A tyrosine on a target loop is the most distinctive residue of this site, with framework and CDR residues of a nanobody gathered around it. The target is a CENP-V/GFA domain-containing protein from Alphaproteobacteria, possibly just one domain of it. All structures and effects on binding described here come from a prediction model, not from laboratory tests.

Target sequence: MSEDKKIKAGSCLCGAVKFEVAGPLREIIMCHCTMCQKSSGHHFAATAANTTDLHVSDSGSLKWFKSSEYAERGFCSSCGSSLFWRMHGRDTTSILMGSFDEDIKLPVSSHVFMGERKSYYTPDASIIGHDTYPKGS

Starting nanobody: QVQLQESGGGLVEAGGSLRLSCLGSGLKYPLILRGWFRQAPGKEREFVASIFLNYDETNYADSVKGRFTISRDNAKNTVYLQMSSLKPEDTAVYYCAGEDYYYRTVWGQGTQVTVSS

This is the structural model for those sequences.
Amino acid sequence: MSEDKKIKAGSCLCGAVKFEVAGPLREIIMCHCTMCQKSSGHHFAATAANTTDLHVSDSGSLKWFKSSEYAERGFCSSCGSSLFWRMHGRDTTSILMGSFDEDIKLPVSSHVFMGERKSYYTPDASIIGHDTYPKGS
Amino acid sequence: QVQLQESGGGLVEAGGSLRLSCLGSGLKYPLILRGWFRQAPGKEREFVASIFLNYDETNYADSVKGRFTISRDNAKNTVYLQMSSLKPEDTAVYYCAGEDYYYRTVWGQGTQVTVSS
Repeated sequence: MSEDKKIKAGSCLCGAVKFEVAGPLREIIMCHCTMCQKSSGHHFAATAANTTDLHVSDSGSLKWFKSSEYAERGFCSSCGSSLFWRMHGRDTTSILMGSFDEDIKLPVSSHVFMGERKSYYTPDASIIGHDTYPKGS
Repeated sequence: QVQLQESGGGLVEAGGSLRLSCLGSGLKYPLILRGWFRQAPGKEREFVASIFLNYDETNYADSVKGRFTISRDNAKNTVYLQMSSLKPEDTAVYYCAGEDYYYRTVWGQGTQVTVSS
């Protein structure tokens, strides 16, 4: 079977929010921005899916925090797990890699917002890093 | 001190066009993202369009896709909203906004757009 046709499932820590993705995933981006640091407790790794391919089930536990006028962060209100990020008008939803139930075999394509990185950790030097955003993308 | 200033609003007939401008001046911090929001009487303010200042991504609310185009002129520190095929439901105060590296939103004062039927 094609890897793109395999259902990829995930959840929050407590299981109150569950999701499935039935489509392709973007390569992983590591985001070191201050907002990602504060929302995750470190920095975070995220993929993205077409929003129409992402199917979420919950009993009202999924909440969206308006982190700016342009973007929202999805989290479980029962356990606090950060799960999603989305930008208004964009057709994709970012999914934090730690929320998948299985090991998802995707490469990390880049690090972004490296200029906001804290000194307590050193990222993999073999992966391209950007102080803010990649040029031309 | 005014950091973002809208202009170009006015009265226009349905099906017509307007171009809004958002001039930045006296900005204390570089912006990474600029855009437009609108608020009709008795409604919540809603997202219209956004543009990144350092690369070519634009995003639009579904209600304006195909009719509105956001663009920028970084040399003039100006962002534009070209509005075409205007409908009475586009009537609102249009606000430009920017987001800086510290996730703060800078708002303009707004410009009225009125679309008569």

Numbering runs sequentially along each chain and follows no antibody scheme. The tyrosine is target Y70. Binder L33, F37, F47, S50 and E99 surround it, while binder G35 and A97 hydrogen-bond to it through their backbones. CDR2 reaches target M87, R90 and Y133, and CDR3 reaches target C33, M35 and F113. Each variant is built on the running best and compared with it, and every swap is in the binder.

The first variant, R34M in CDR1, is predicted to strengthen binding. Arginine only grazes target Y70, and methionine does the same, so the contacts do not explain the gain. A neutral, hydrophobic side chain may simply sit better within the nanobody here. M34 is carried forward.

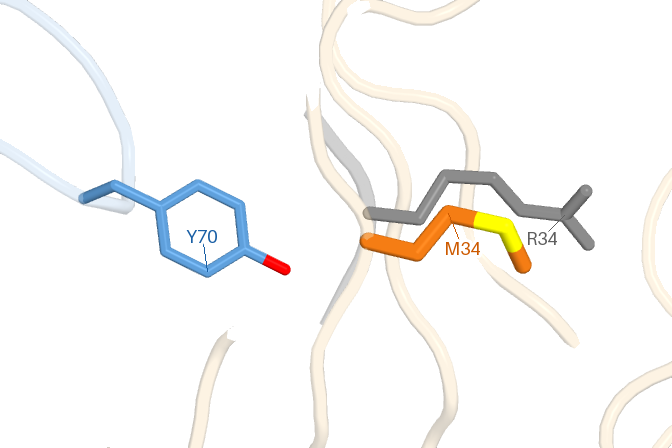
R34M beside target Y70, with the old side chain in gray, the new one in orange and target residues in blue. In every panel, a dashed line is a polar contact in that particular model; only those that persist from model to model count as bonds in the text.

With L33V/F52N, in CDR1 and CDR2, the modelled interaction gets much weaker. Valine still touches target Y70, but asparagine gives up the phenylalanine's contact with target M87 and only brushes target Y133. Binder N54 gains contact with target Y133, and binder N59 bonds to the backbone of target R90, yet these do not compensate. Both swaps remove hydrophobic bulk, a plausible cause, though their effects cannot be separated.

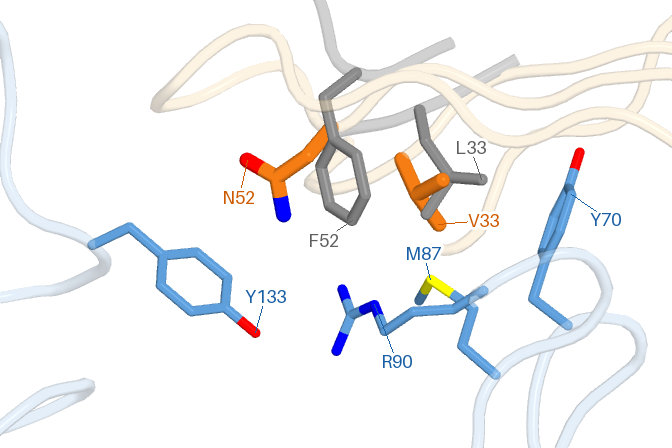
L33V/F52N with target Y70, M87, R90 and Y133.

Y102R/Y103F, a pair in CDR3, is computed to be favorable. The tyrosine at 102 has no lasting contact, whereas arginine lies against target T34 and E116 and forms a salt bridge with the glutamate. Phenylalanine at 103 keeps target C33 and M35 and adds F113, which binder I32 now touches too. A positive charge beside an acid and a nonpolar ring on a hydrophobic patch both make chemical sense, but this variant cannot apportion the credit. Both swaps join the running best.

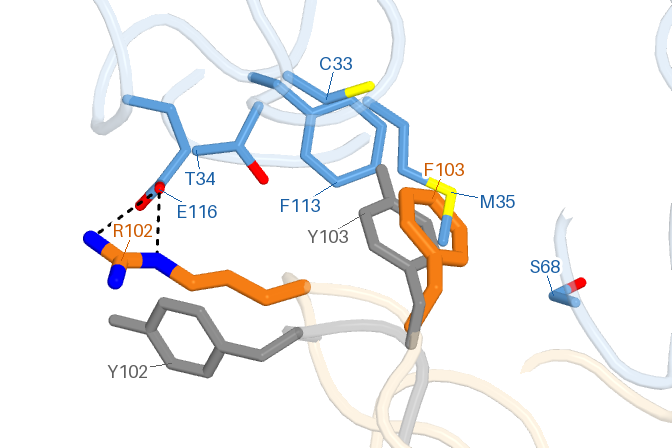
Y102R/Y103F with target C33, T34, M35, F113 and E116.

N54S, in CDR2, ranks better. Asparagine already makes a backbone-to-backbone hydrogen bond with target G136. Serine keeps it and adds a bond to the backbone of target P134. A short side chain with a hydroxyl seems well suited to lying close against the target's main chain. S54 is retained.

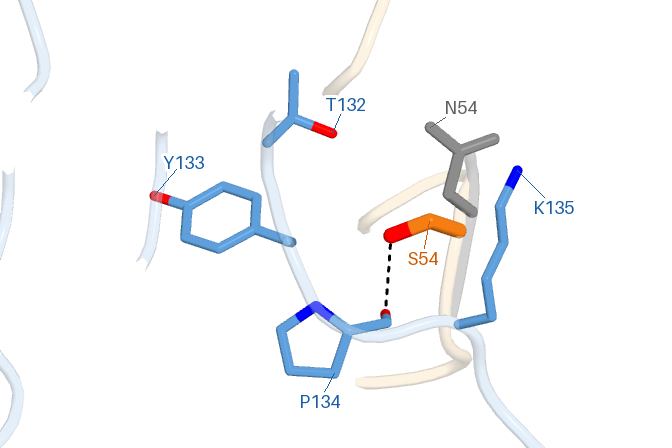
N54S beside target T132, Y133, P134 and K135.

The CDR1 pair I32L/L33M is predicted to weaken binding. Isoleucine rests against target F113, T132 and Y133, while leucine keeps just a glancing contact with Y133. Methionine at 33 preserves the contacts with target Y70 and M87. Binder Y101 trades target E116 for F113 and T132, and the bonds from binder S54 and E99 to the backbones of target P134 and E69 disappear. Isoleucine's branching may matter, although the swap at 33 could also contribute.

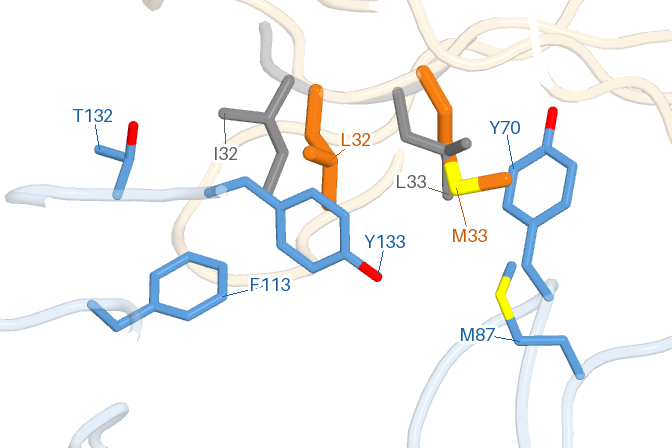
I32L/L33M with target Y70, M87, F113, T132 and Y133.

F52I/N59D, both in CDR2, ranks far worse. The model cannot place this nanobody reliably, so there are no new contacts to read. In the running best, F52 spans target M87 and Y133, and N59 lies along target G89 and R90. Losing the ring could hurt, as could adding a negative charge in the neighborhood of target D91.

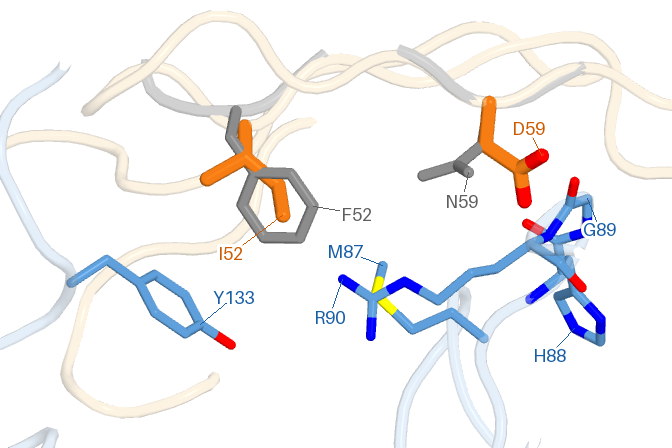
F52I/N59D laid onto the earlier design's pose, with target M87, G89, R90, D91 and Y133.

Restoring the CDR3 tyrosine with F103Y is computed to be unfavorable. The ring still meets target C33 and M35, and it gains a hydrogen bond to target E116, but it leaves F113. Binder I32 loses target F113 and T132, the latter now touched by binder Y101, and binder E99 loses its bond to the backbone of target E69. This single swap shows that phenylalanine is preferred in the present background. An extra hydrogen bond is apparently not worth the disturbed packing.

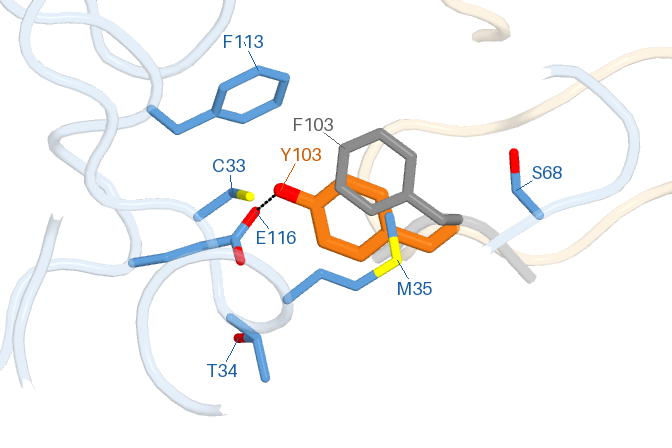
F103Y with target C33, M35, F113 and E116.

Y55L in CDR2 makes the modelled interaction weaker. Tyrosine leans on target Y133, and leucine keeps that contact while adding target P134. Touching more of the target therefore need not help. A flat ring may match the target's tyrosine better than an aliphatic side chain does.

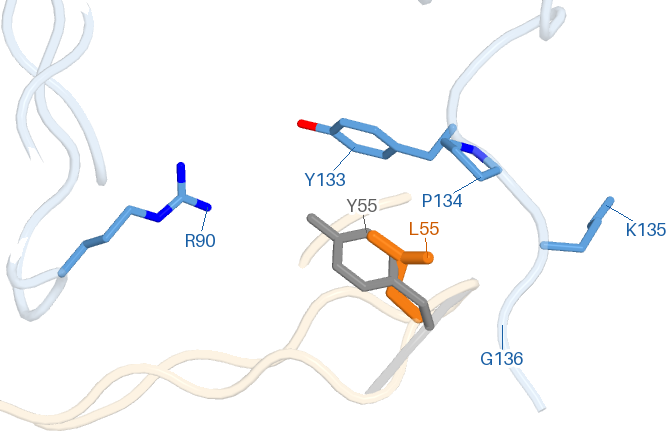
Y55L with target Y133, P134, K135 and G136.

The CDR3 swap E99H is predicted to weaken binding sharply. Glutamate hydrogen-bonds to target S68 and the backbone of E69 while lying against Y70. Histidine keeps only the Y70 contact. Binder R102 also loses target T34 and E116, salt bridge included. The carboxylate probably both anchors CDR3 and helps position the rest of the loop, which a shorter, largely neutral ring may be unable to do.

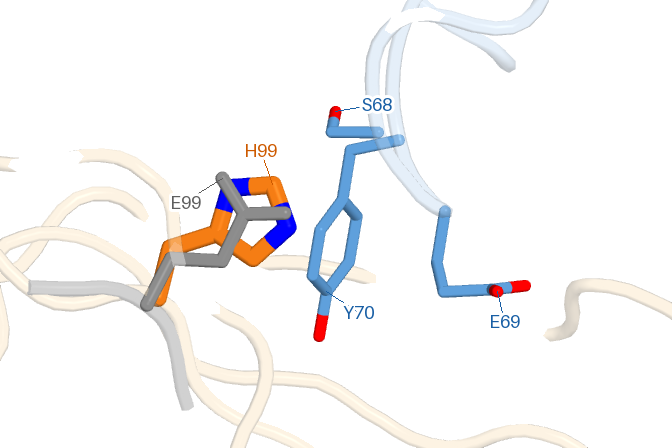
E99H with target S68, E69 and Y70.

Y55W, back in CDR2, ranks worse. Unlike tyrosine, tryptophan finds no stable hold on target Y133 or any other target residue. The losses spread: binder I32 leaves target T132, binder L33 leaves target M87, and binder F52 leaves target Y133. Taken with the leucine result, this suggests that position 55 needs a ring of about tyrosine's size, and that aromaticity alone is not enough.

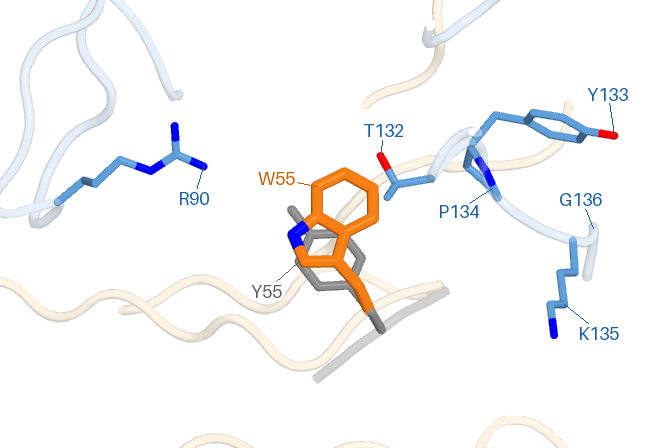
Y55W with target R90, T132, Y133, P134 and G136.

G35Y/N59Y, in CDR1 and CDR2, is computed to be strongly unfavorable. No trustworthy complex emerges. In the running best, G35 bonds to target Y70 through its backbone, and N59 sits against target G89 and R90. A large ring in place of glycine could fill the space that Y70 needs, but crowding at 59 is also possible.

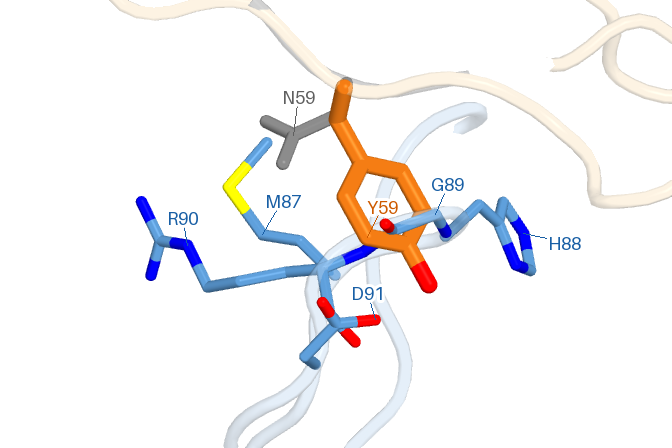
G35Y/N59Y laid onto the earlier design's pose, showing N59Y with target H88, G89, R90 and D91.

Y29K/D56P, again in CDR1 and CDR2, leaves predicted binding essentially unchanged. Neither tyrosine nor lysine at 29 engages the target, and proline at 56 merely skims target G136, where aspartate has no regular contact. Binder R102 loses target T34 but keeps its salt bridge. These peripheral positions seem tolerant, and the running best stays as it is.

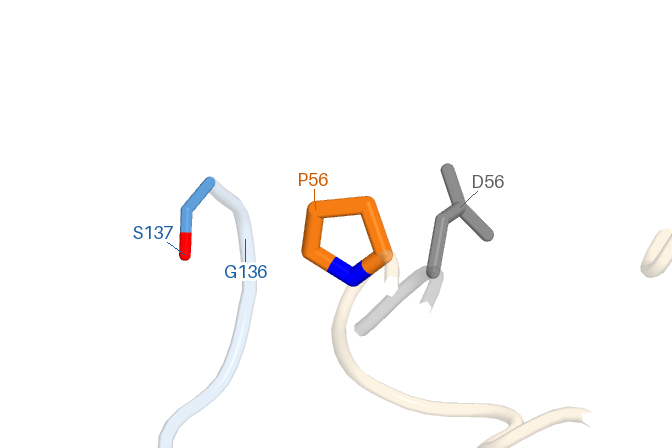
Y29K/D56P, showing D56P near target G136 and S137.

S54E in CDR2 weakens the modelled interaction. Serine's bonds to the backbones of target P134 and G136 vanish, glutamate makes no consistent contact in their place, and binder I32 loses target T132. A long, charged side chain is probably hard to accommodate so near the target's main chain.

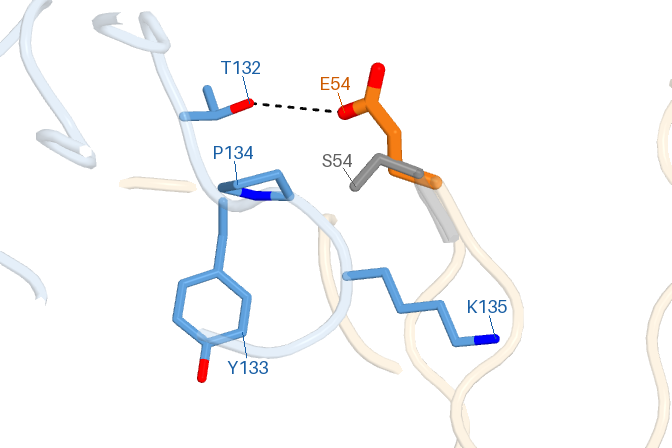
S54E beside target T132, Y133, P134 and K135.

S54R/Y101G, in CDR2 and CDR3, ranks much worse. Arginine also forfeits serine's hydrogen bonds without replacing them. Tyrosine at 101 rests on target E116, whereas glycine scarcely reaches target E116 or F113. Binder Y55 picks up target P134 and K135, but binder I32 loses target T132 and binder R102 loses target T34. The result fits a dislike of long side chains at 54, though a more flexible CDR3 could share the blame.

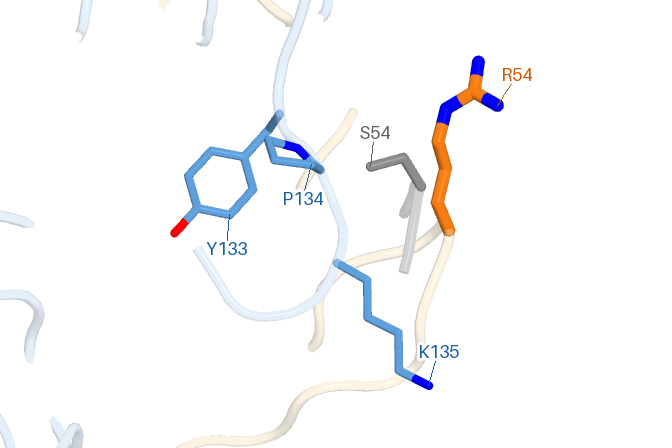
S54R/Y101G, showing S54R beside target Y133, P134 and K135.

For L33Y in CDR1, the predicted loss of binding is large. Tyrosine touches target Y70 and M87 just as leucine does, and the visible damage falls on its neighbors. Binder I32 loses target T132 and Y133, and binder F52 loses target M87. The bigger ring likely wedges apart a closely fitted cluster.

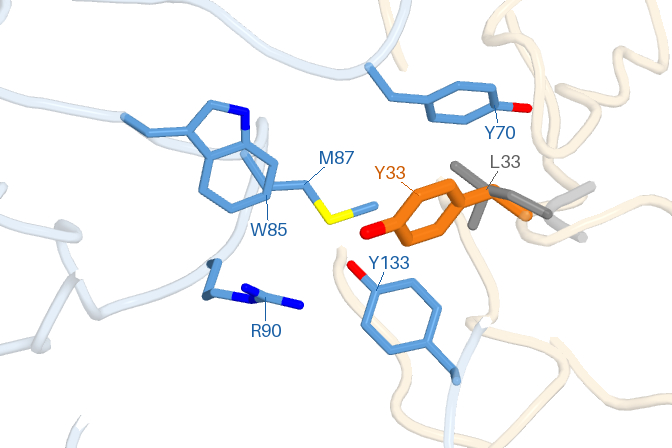
L33Y with target Y70, W85, M87 and Y133.

With S54P in CDR2, the modelled interaction becomes far weaker. Proline settles against target Y133 but keeps neither of serine's hydrogen bonds. Binder Y55 gains target P134 and G136, while binder I32, F52 and Y101 lose target T132, M87 and E116, respectively. Proline has no hydroxyl or backbone NH and restricts the loop's shape, so being compact is apparently not sufficient here.

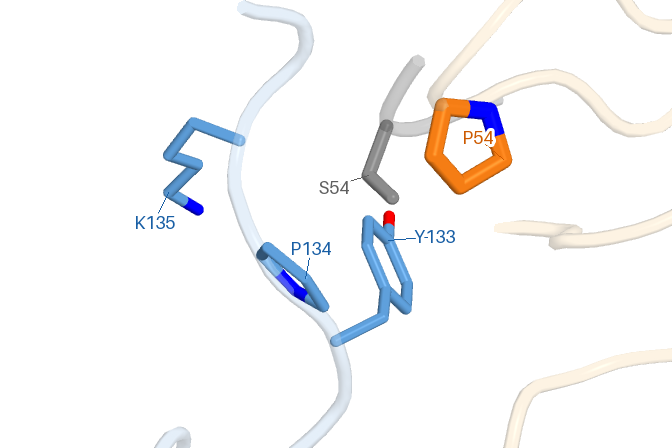
S54P beside target Y133, P134 and K135.

The CDR3 pair A97F/F103I is computed to be highly unfavorable. The binder's placement becomes too uncertain for its contacts to be read. In the running best, the backbone of A97 bonds to target Y70, and F103 covers target C33, M35 and F113. Added bulk near Y70, loss of the ring at 103, or both could be responsible.

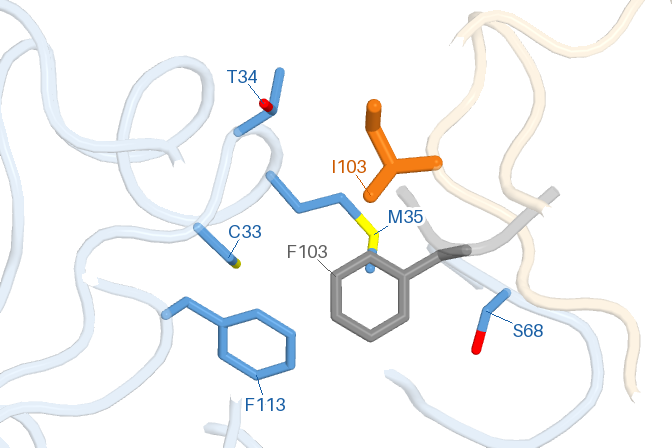
A97F/F103I, showing F103I with target C33, T34, M35 and F113.

The best design overall carries R34M/N54S/Y102R/Y103F. It ranks far better than the start, and its interface is predicted with confidence.

Final nanobody: QVQLQESGGGLVEAGGSLRLSCLGSGLKYPLILMGWFRQAPGKEREFVASIFLSYDETNYADSVKGRFTISRDNAKNTVYLQMSSLKPEDTAVYYCAGEDYRFRTVWGQGTQVTVSS

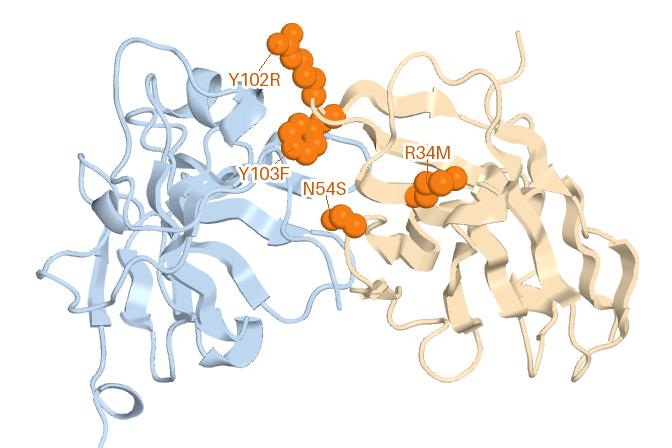
The final complex, with the target in pale blue, the binder in pale orange and side chains that differ from the start as orange spheres.

The predictions favor a binder that encloses target Y70 with L33, F37, F47 and S50, and uses glutamate at 99 to bond with target S68 and E69. Binder G35 and A97 are probably best left small, although both were altered only in pairs. Methionine is preferred to arginine at 34. Around target M87 and Y133, the favored arrangement has binder I32, L33, F52 and Y55, with serine at 54 bonding to the target's backbone. In CDR3, phenylalanine at 103 suits the hydrophobic patch of target C33, M35 and F113, and the favored design has arginine at 102 facing target E116. Binder E57 and K65 form salt bridges with target R90 and D91, though neither position was varied.

The predictions argue against oversized rings at 33 and 55, leucine at 55, long charged residues or proline at 54, histidine at 99 and an added hydroxyl at 103. On this target, a new contact seems to pay only when the neighboring packing and hydrogen bonds survive.